The binder covers a surface of the target made up of a helix, neighbouring strands and loops, and a stretch near the C-terminus. The target is a PH domain-containing protein from Aphanomyces astaci, and the binder is a 70-residue minibinder with two helices joined by a loop.

Target sequence: MLILVEGYVKKRCANWPVMRRRYCMLAVDDSQPSSSSPKIKVMLRSYKHEEARHASIDSFVSSHVVKCIGEWTGKGNLHTYPNAFVVETLQSKLFHCSADTLEDKVRWTTAIAVYDRLSVGSSCTAAVVHTPASYVRLSDATGMHSVLLKLI

Starting binder: MKLKEAKKEAKKLDEEYKKRKDELVDKFKKLMENGESIVSEESQKKFKELLEFAEKVAKALAKVEKAEKK

Predicted starting complex, target first:
Amino acid sequence: MLILVEGYVKKRCANWPVMRRRYCMLAVDDSQPSSSSPKIKVMLRSYKHEEARHASIDSFVSSHVVKCIGEWTGKGNLHTYPNAFVVETLQSKLFHCSADTLEDKVRWTTAIAVYDRLSVGSSCTAAVVHTPASYVRLSDATGMHSVLLKLI
Amino acid sequence: MKLKEAKKEAKKLDEEYKKRKDELVDKFKKLMENGESIVSEESQKKFKELLEFAEKVAKALAKVEKAEKK
């Protein structure tokens, strides 16, 4: 198992009113590759805090297979969360995330953009952003027009 | 830094990032086609180098945004 990125993020399930800070880890589970079409799993694991992750990689409170990463406006009840992105999972969960810095957002989104393109048969076609410039320009979402100016 | 210069630098870095990302993805695809690991120590190092460059692009874009607000 390869760790791509880890760190604190504010995270919630979509439609949940409260963002919680979790120590998150994005990792690749590289199953024994076949000669023709190896399948790669990208996993998002959440831990109560950094110490839990360092004590045991298996001490996560949740683990989900990432399908893709996409855009979220960051709009909350009282304010807009900065450096916002969304993670879509195969377990039918949609996680709204807010990174502490733009650099952190770029780490998360770049990692998924690279490894998503390695999968045979796309795991996600919507909301995938492949360059830091795209994420920065789309962080000020204005609805449909700011969502995914990528090629269809 | 002036807005025009900040935009030029950010565009230059973003174009180089896209090239490096495409090269890395192509390299990993060839490894997978040959049944070789993409999670080796060498592959991890190359991925980290791409992330560091992506952060450089993000910093350059932040300067453009700051300059636009003046």

All structures and binding effects here are predicted by computer; none is measured in a laboratory. Each round mutates the parent sequence, meaning the best binder so far.

## Round 1: D14Y+I38T

Binder Asp14, in helix 1, hydrogen-bonds to target Thr131 and touches Ala133. In the loop, Ile38 rests on target Ile40 and Tyr115. Once D14Y+I38T is introduced, the binder is predicted to bind far more weakly, and the parent sequence stays. The variant has no reliable bound structure. Polar threonine may suit its hydrophobic neighbours poorly, but the two mutations cannot be separated.

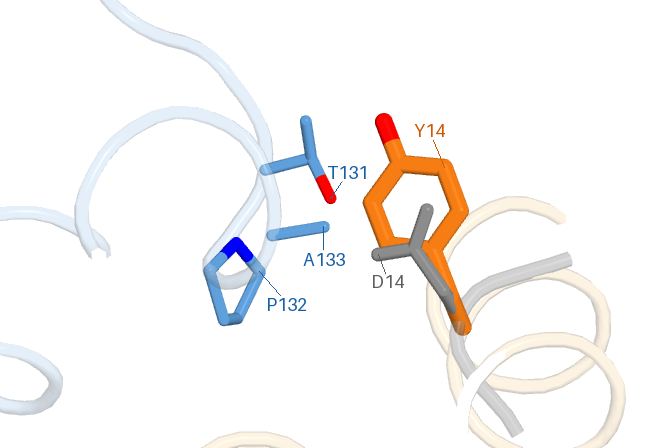
D14Y overlaid on the earlier pose near target Thr131, Pro132 and Ala133, with the old side chain gray, the new one orange and target residues blue. Here and below, any dashes link polar atoms that lie close in one sampled model; only those that persist from model to model count as bonds in the text.

## Round 2: E55V+E65Q+E68L

In helix 2, Glu55 lies against target Glu103 and forms a salt bridge with Arg107, while Glu65 and Glu68 have no lasting contacts. Set against the parent sequence, E55V+E65Q+E68L is predicted to be far better, and all three mutations carry forward. Val55 touches target Glu103, Val106 and Arg107, Gln65 reaches Leu138 and Leu148, and Leu68 meets Leu151. Helix 1 loses some packing around target Thr131. Replacing acids with uncharged side chains probably suits these largely hydrophobic patches, though the credit is shared.

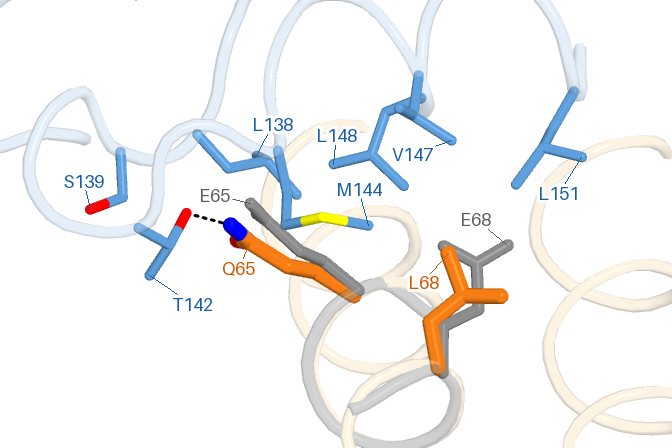
E65Q and E68L near target Leu138, Leu148 and Leu151, with the old binder overlaid on the new pose.

## Round 3: Y17D+F28M+K69S

In helix 1, Tyr17 contacts target Thr110, and Phe28 contacts Leu2 and Leu118. Binder Lys69 has no regular partner. Predicted affinity following Y17D+F28M+K69S turns out far lower, so the variant is dropped. No dependable pose emerges, but losing two aromatic rings from the binding face is a plausible cause.

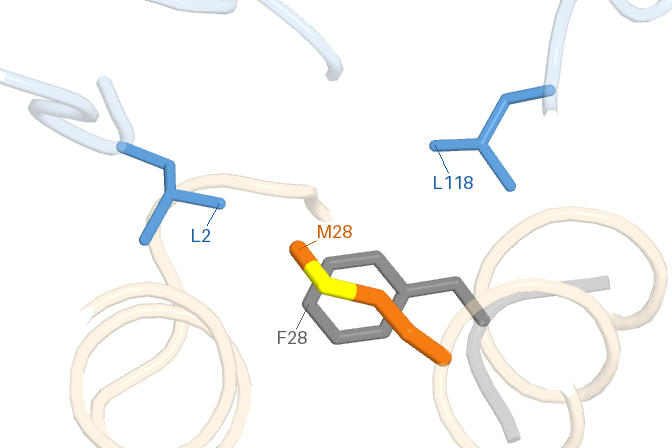
F28M overlaid on the earlier pose beside target Leu2 and Leu118.

## Round 4: S37E+Q65A

Loop residue Ser37 grazes target Asp30, and Gln65 lies on target Leu138 and Leu148. The S37E+Q65A variant is expected to lose much affinity and is discarded. Glu37 finds no partner, Ala65 only brushes target Val136 and Asp140, and binder Ile38 loses its backbone hydrogen bond to target Asp30. Both the shorter side chain at 65 and an acid near Asp30 may contribute.

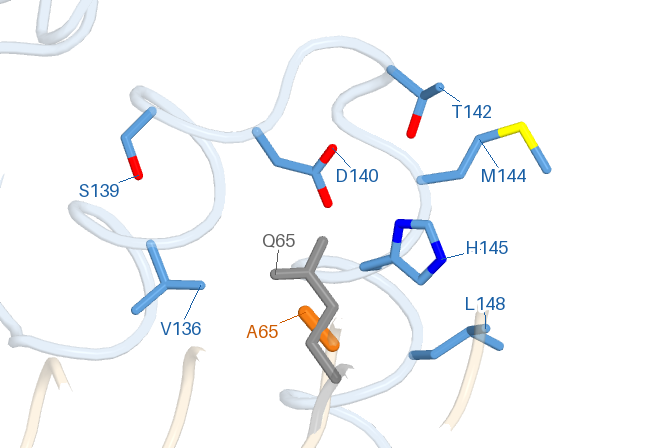
Q65A near target Val136, Asp140 and Leu148.

## Round 5: A62E+V64A

In helix 2, Ala62 has no stable contact and Val64 just reaches target Leu148. Against the parent sequence, A62E+V64A is predicted to leave binding about the same, and it is not kept. The pose shifts: Glu62 skims target Leu102, Ala64 sits free, and binder Leu61 gains target Leu148 while Gln65 loses Leu138. Both mutated positions appear peripheral.

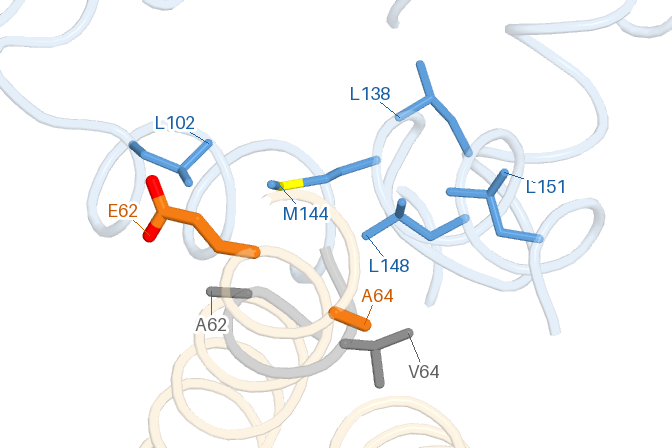
A62E and V64A near target Leu102 and Leu148.

## Round 6: L51K+K69E

Leu51, in helix 2, nestles against target Arg107, Thr110 and Ala111, while Lys69 makes no steady contact. When you put L51K+K69E into the binder, predicted affinity falls sharply, and the parent sequence stands. The complex cannot be modelled with confidence. Burying a positive charge beside target Arg107 is the likelier problem, although K69E is not tested alone.

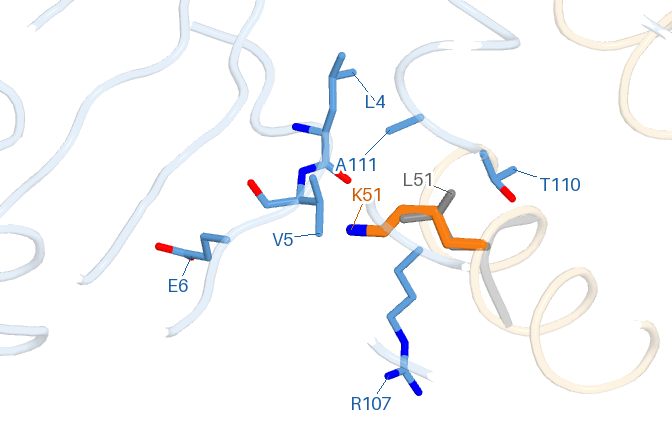
L51K overlaid on the earlier pose near target Arg107, Thr110 and Ala111.

## Round 7: K59E+Q65A

Lys59, in helix 2, leans on target Glu103, and Gln65 on Leu138 and Leu148. Once K59E+Q65A is introduced, the binder becomes weaker in the prediction, so neither mutation is retained. Glu59 puts a negative charge near target Glu103, and Ala65 hardly reaches Met144 and Leu148. Repulsion and lost packing probably both matter. Q65A has now failed twice, each time with another mutation.

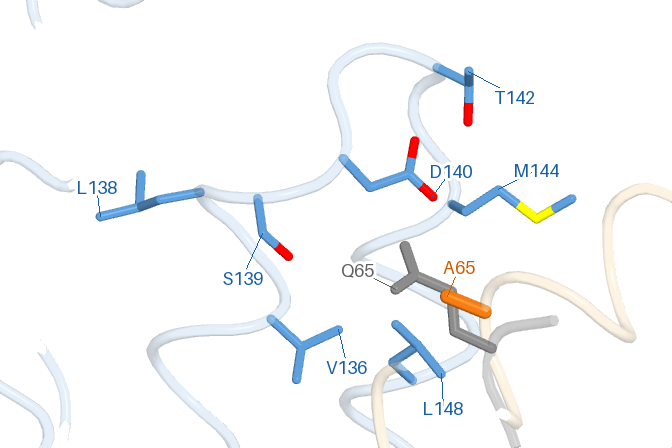
Q65A near target Leu138, Met144 and Leu148.

## Round 8: G35D+F47I+V55T

Gly35, in the loop, has no lasting contact. In helix 2, Phe47 covers target Leu4, Ala111 and Val114, and Val55 meets Glu103, Val106 and Arg107. Compared with the parent sequence, G35D+F47I+V55T is computed to be far worse and is rejected. The pose moves, Ile47 keeps only target Val114, Thr55 keeps only Glu103, and Asp35 remains unengaged. Thinner hydrophobic packing is a likely cause, though replacing glycine could also strain the loop.

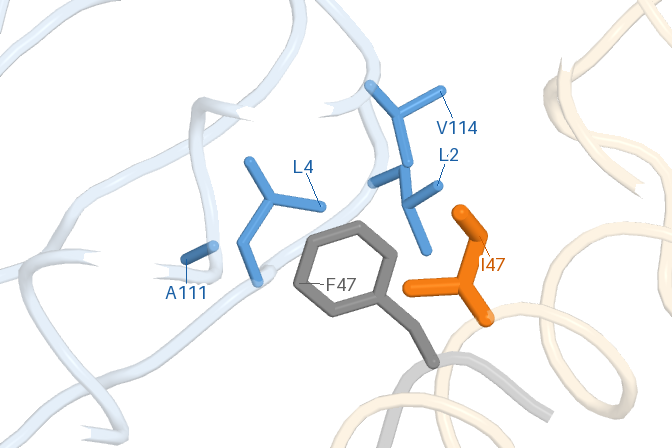
F47I near target Leu4, Ala111 and Val114.

## Round 9: K29R+L51F+A62E

Lys29, in helix 1, touches target Leu118, Leu51 sits on target Arg107, Thr110 and Ala111, and Ala62 is free. Modelled affinity following K29R+L51F+A62E turns out much lower, and the variant is set aside. Arg29 approaches the like charge of target Arg117, Glu62 touches Leu102, and Phe51 adds Leu4 to its partners. However, binder Phe47 loses target Ala111, and binder Ala58 loses target Val106. The larger ring may crowd its neighbours, so extra contacts at one position need not help.

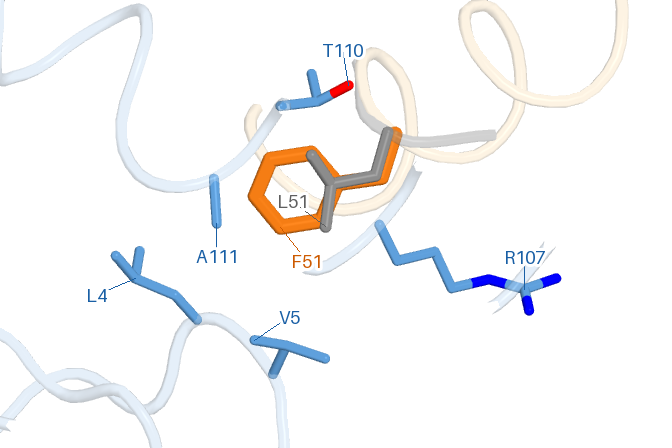
L51F among target Leu4, Arg107, Thr110 and Ala111.

## Round 10: K21F+F47M

Lys21, in helix 1, sits near the like charge of target Arg117, and Phe47 contacts target Leu4, Ala111 and Val114. The K21F+F47M variant is expected to gain affinity and becomes the parent sequence. Phe21 lies across target Ala113, Val114 and Arg117, while Met47 meets Val114 and Tyr115. Binder Leu50 and Ala58 also pick up target Thr110 and Leu102, respectively. Exchanging repulsion for hydrophobic packing probably helps, but methionine's share is unknown.

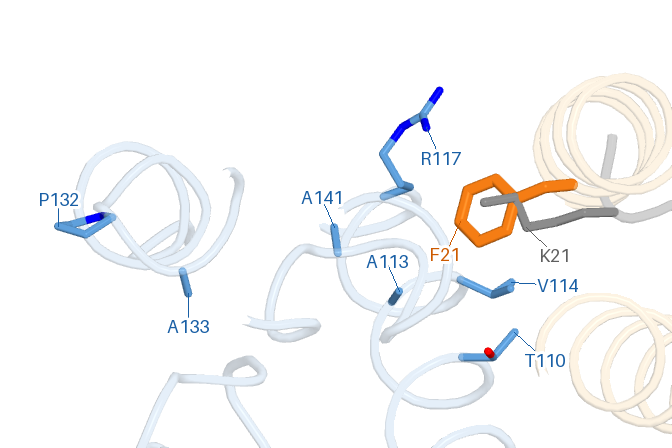
K21F beside target Ala113, Val114 and Arg117.

## Round 11: K11E+K29R+A54E

Lys11, in helix 1, has no regular partner, Lys29 touches target Leu118, and Ala54, in helix 2, touches target Thr110. Against the parent sequence, K11E+K29R+A54E is predicted to make a poorer binder and goes no further. Glu11 meets target Leu149, Arg29 keeps Leu118, and Glu54 touches Val106 and Thr110 and hydrogen-bonds to His145. The pose shifts, taking binder Tyr17 and Leu50 off target Thr110. Position 54 may have too little room for glutamate.

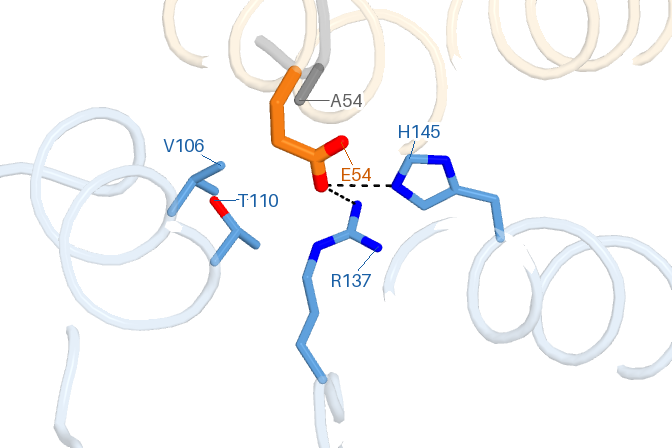
A54E near target Val106, Thr110 and His145.

## Round 12: Q44M+V55A

Gln44, in helix 2, touches target Leu2 and hydrogen-bonds to the Ile3 backbone. Val55 contacts target Glu103, Val106 and Arg107. When you put Q44M+V55A into the binder, predicted affinity holds, and the parent sequence is unchanged. Met44 exchanges the hydrogen bond for packing on target Leu4, and Ala55 loses Val106. Binder Lys48 now bonds to the target's Ile3 backbone, which may compensate.

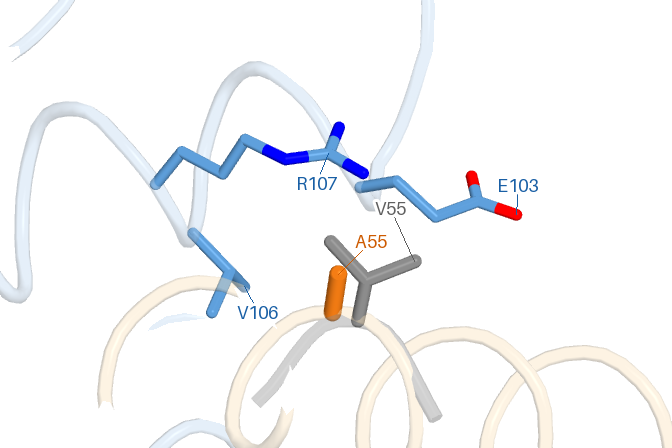
V55A beside target Glu103, Val106 and Arg107.

## Round 13: D14Y+I38V+K59R

Asp14 now has no steady partner, Ile38 rests on target Ile40 and Tyr115, and Lys59 on target Glu103. Once D14Y+I38V+K59R is introduced, the binder is predicted to be neither tighter nor weaker, and the mutations are left out. Tyr14 reaches target Met144 and Leu149, Val38 touches Ile40 and bonds through its backbone to Asp30, and Arg59 forms a salt bridge with Glu103. Tolerance of D14Y here points to I38T as the problem in round 1, although the parent sequence differs.

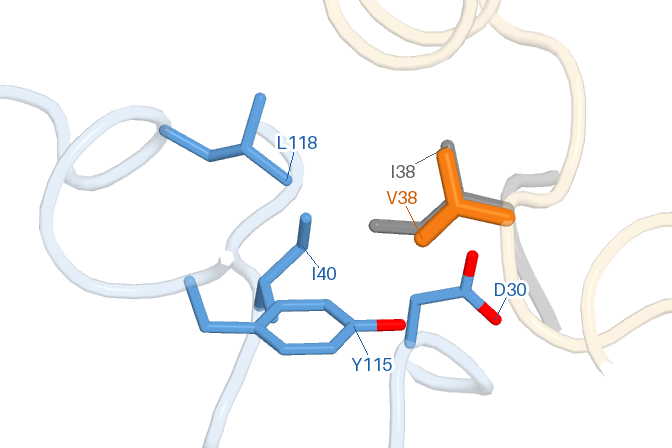
I38V near target Asp30, Ile40 and Tyr115.

## Round 14: E52A+V57S

In helix 2, Glu52 forms a salt bridge with target Arg107, and Val57 has no lasting contact. Relative to the parent sequence, E52A+V57S is computed to be roughly equivalent and is not adopted. Neither new residue engages the target. The salt bridge seems dispensable, perhaps because water competes for both charges.

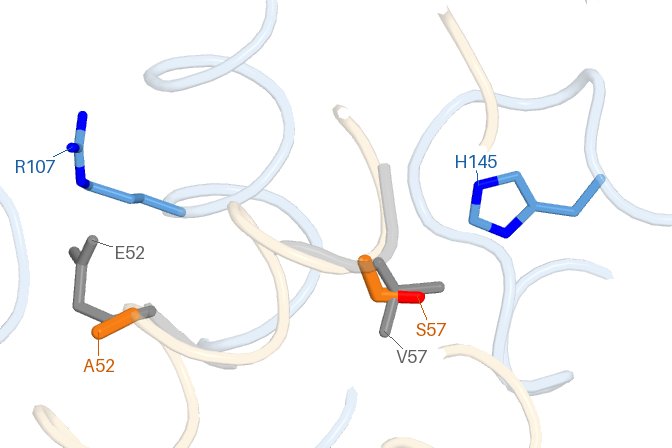
V57S and E52A with target Arg107 and His145.

## Round 15: Y17F+L61F

Tyr17 touches target Thr110, and Leu61, in helix 2, touches target Leu148. Predicted affinity following Y17F+L61F turns out essentially unchanged, so the parent sequence remains. Phe17 keeps target Thr110 and adds Pro132, suggesting that the hydroxyl is unnecessary. Phe61 spreads over target Ala133, Val136, Leu148 and Ile152. The contacts do not explain why this brings no gain.

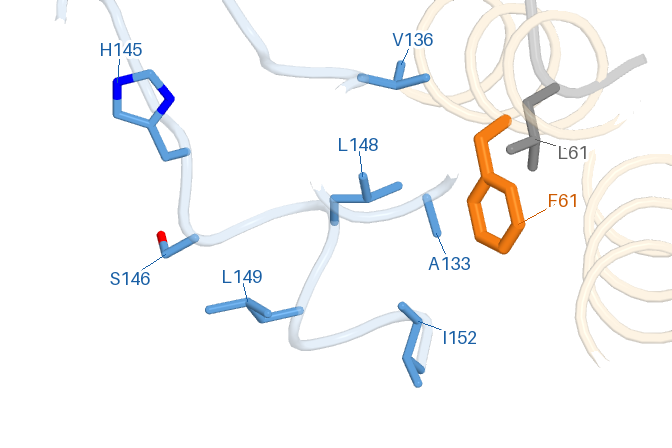
L61F among target Ala133, Val136, Leu148 and Ile152.

## Round 16: K29R+K48Y

Lys29 lies on target Leu118, and Lys48, in helix 2, grazes target Leu4. The K29R+K48Y variant is expected to keep about the same affinity and is not carried forward. Arg29 hydrogen-bonds to the backbone of target Arg117, while Tyr48 finds no partner. K29R thus looks tolerable, shifting suspicion to its companions in rounds 9 and 11.

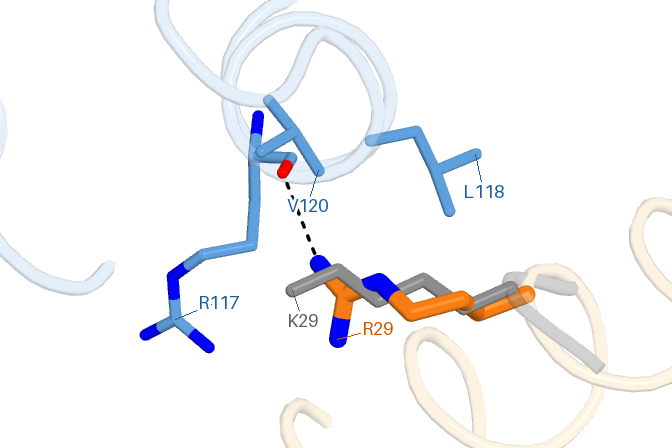
K29R near target Arg117 and Leu118.

## Round 17: K48R+L61Y

Lys48 has only glancing contact with target Leu4, and Leu61 rests on target Leu148. Against the parent sequence, K48R+L61Y is predicted to leave binding much as it is, and neither mutation stays. Arg48 is unengaged, while Tyr61 meets target Ala133, Leu148 and Ile152. Position 61 apparently has room for a ring without needing one.

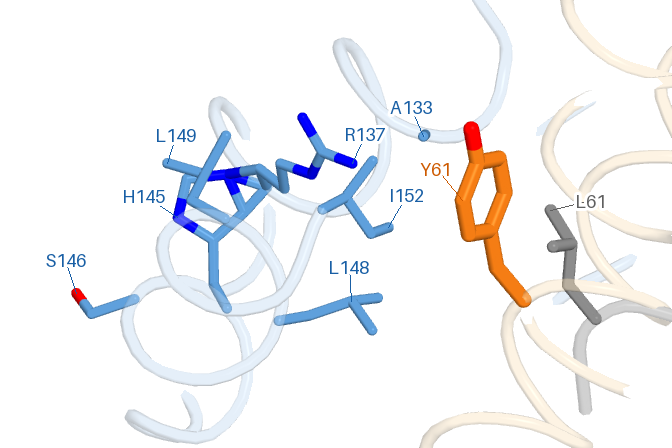
L61Y near target Ala133, Leu148 and Ile152.

## Round 18: M32Q+E36F+M47Y

Met32, in helix 1, contacts target Pro38, Ile40 and Leu118. Loop residue Glu36 is free, and Met47 touches target Val114 and Tyr115. When you put M32Q+E36F+M47Y into the binder, predicted affinity falls, and the variant is dropped. Gln32 retains only target Ile40, and Phe36 finds no partner. Tyr47 contacts target Leu4, Ala111 and Val114 and hydrogen-bonds to the Leu4 backbone. Binder Ile38 also loses target Ile40, so a loosened hydrophobic cluster around the loop may outweigh the new bond.

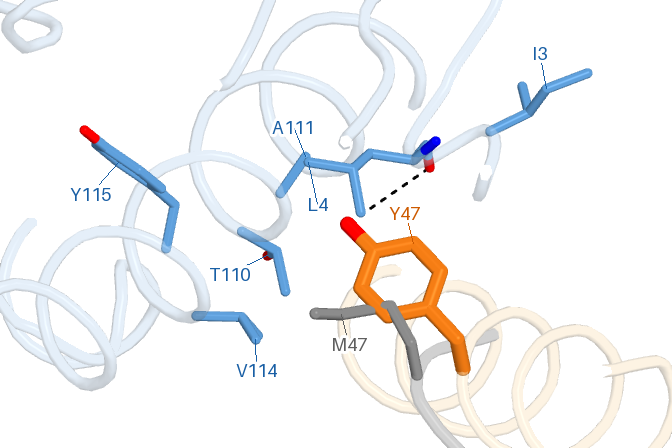
M47Y near target Leu4, Ala111, Val114 and Tyr115.

## The resulting design

The best design comes from round 10 and carries K21F+F47M+E55V+E65Q+E68L. It is predicted to bind far better than the starting binder, with a confidently modelled interface.

Final binder: MKLKEAKKEAKKLDEEYKKRFDELVDKFKKLMENGESIVSEESQKKMKELLEFAVKVAKALAKVQKALKK

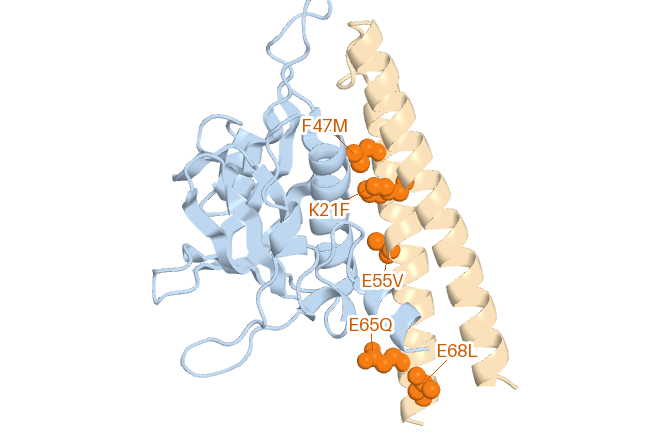
The final complex, with the target pale blue, the binder pale orange and side chains that differ from the start as orange spheres.

Since every round combines mutations, preferences at single positions are inferences. The predictions favor hydrophobic coverage of the target helix from Leu102 to Leu118. On the binder, that means aromatic rings at 17, 21 and 28, methionine or phenylalanine at 47, leucine at 51, and small nonpolar residues at 54 and 55. Binder Met32 and isoleucine or valine at 38 suit the patch around target Ile40, while Val39 and Gln44 cover the strand at target Leu2.

The predictions also favor lysine or arginine at 59, facing target Glu103, and leucine or an aromatic residue at 61. Gln65 and Leu68 look worth keeping, although their contacts are not steady in the final model. Binder positions 29, 48, 52, 57, 62 and 64 appear more forgiving.

The changes to avoid are those that accompany predicted losses: charges at 17, 51 or 54, an acid at 59, a ring at 51, isoleucine or tyrosine at 47, alanine at 65, and polar replacements at 32, 38 or 55.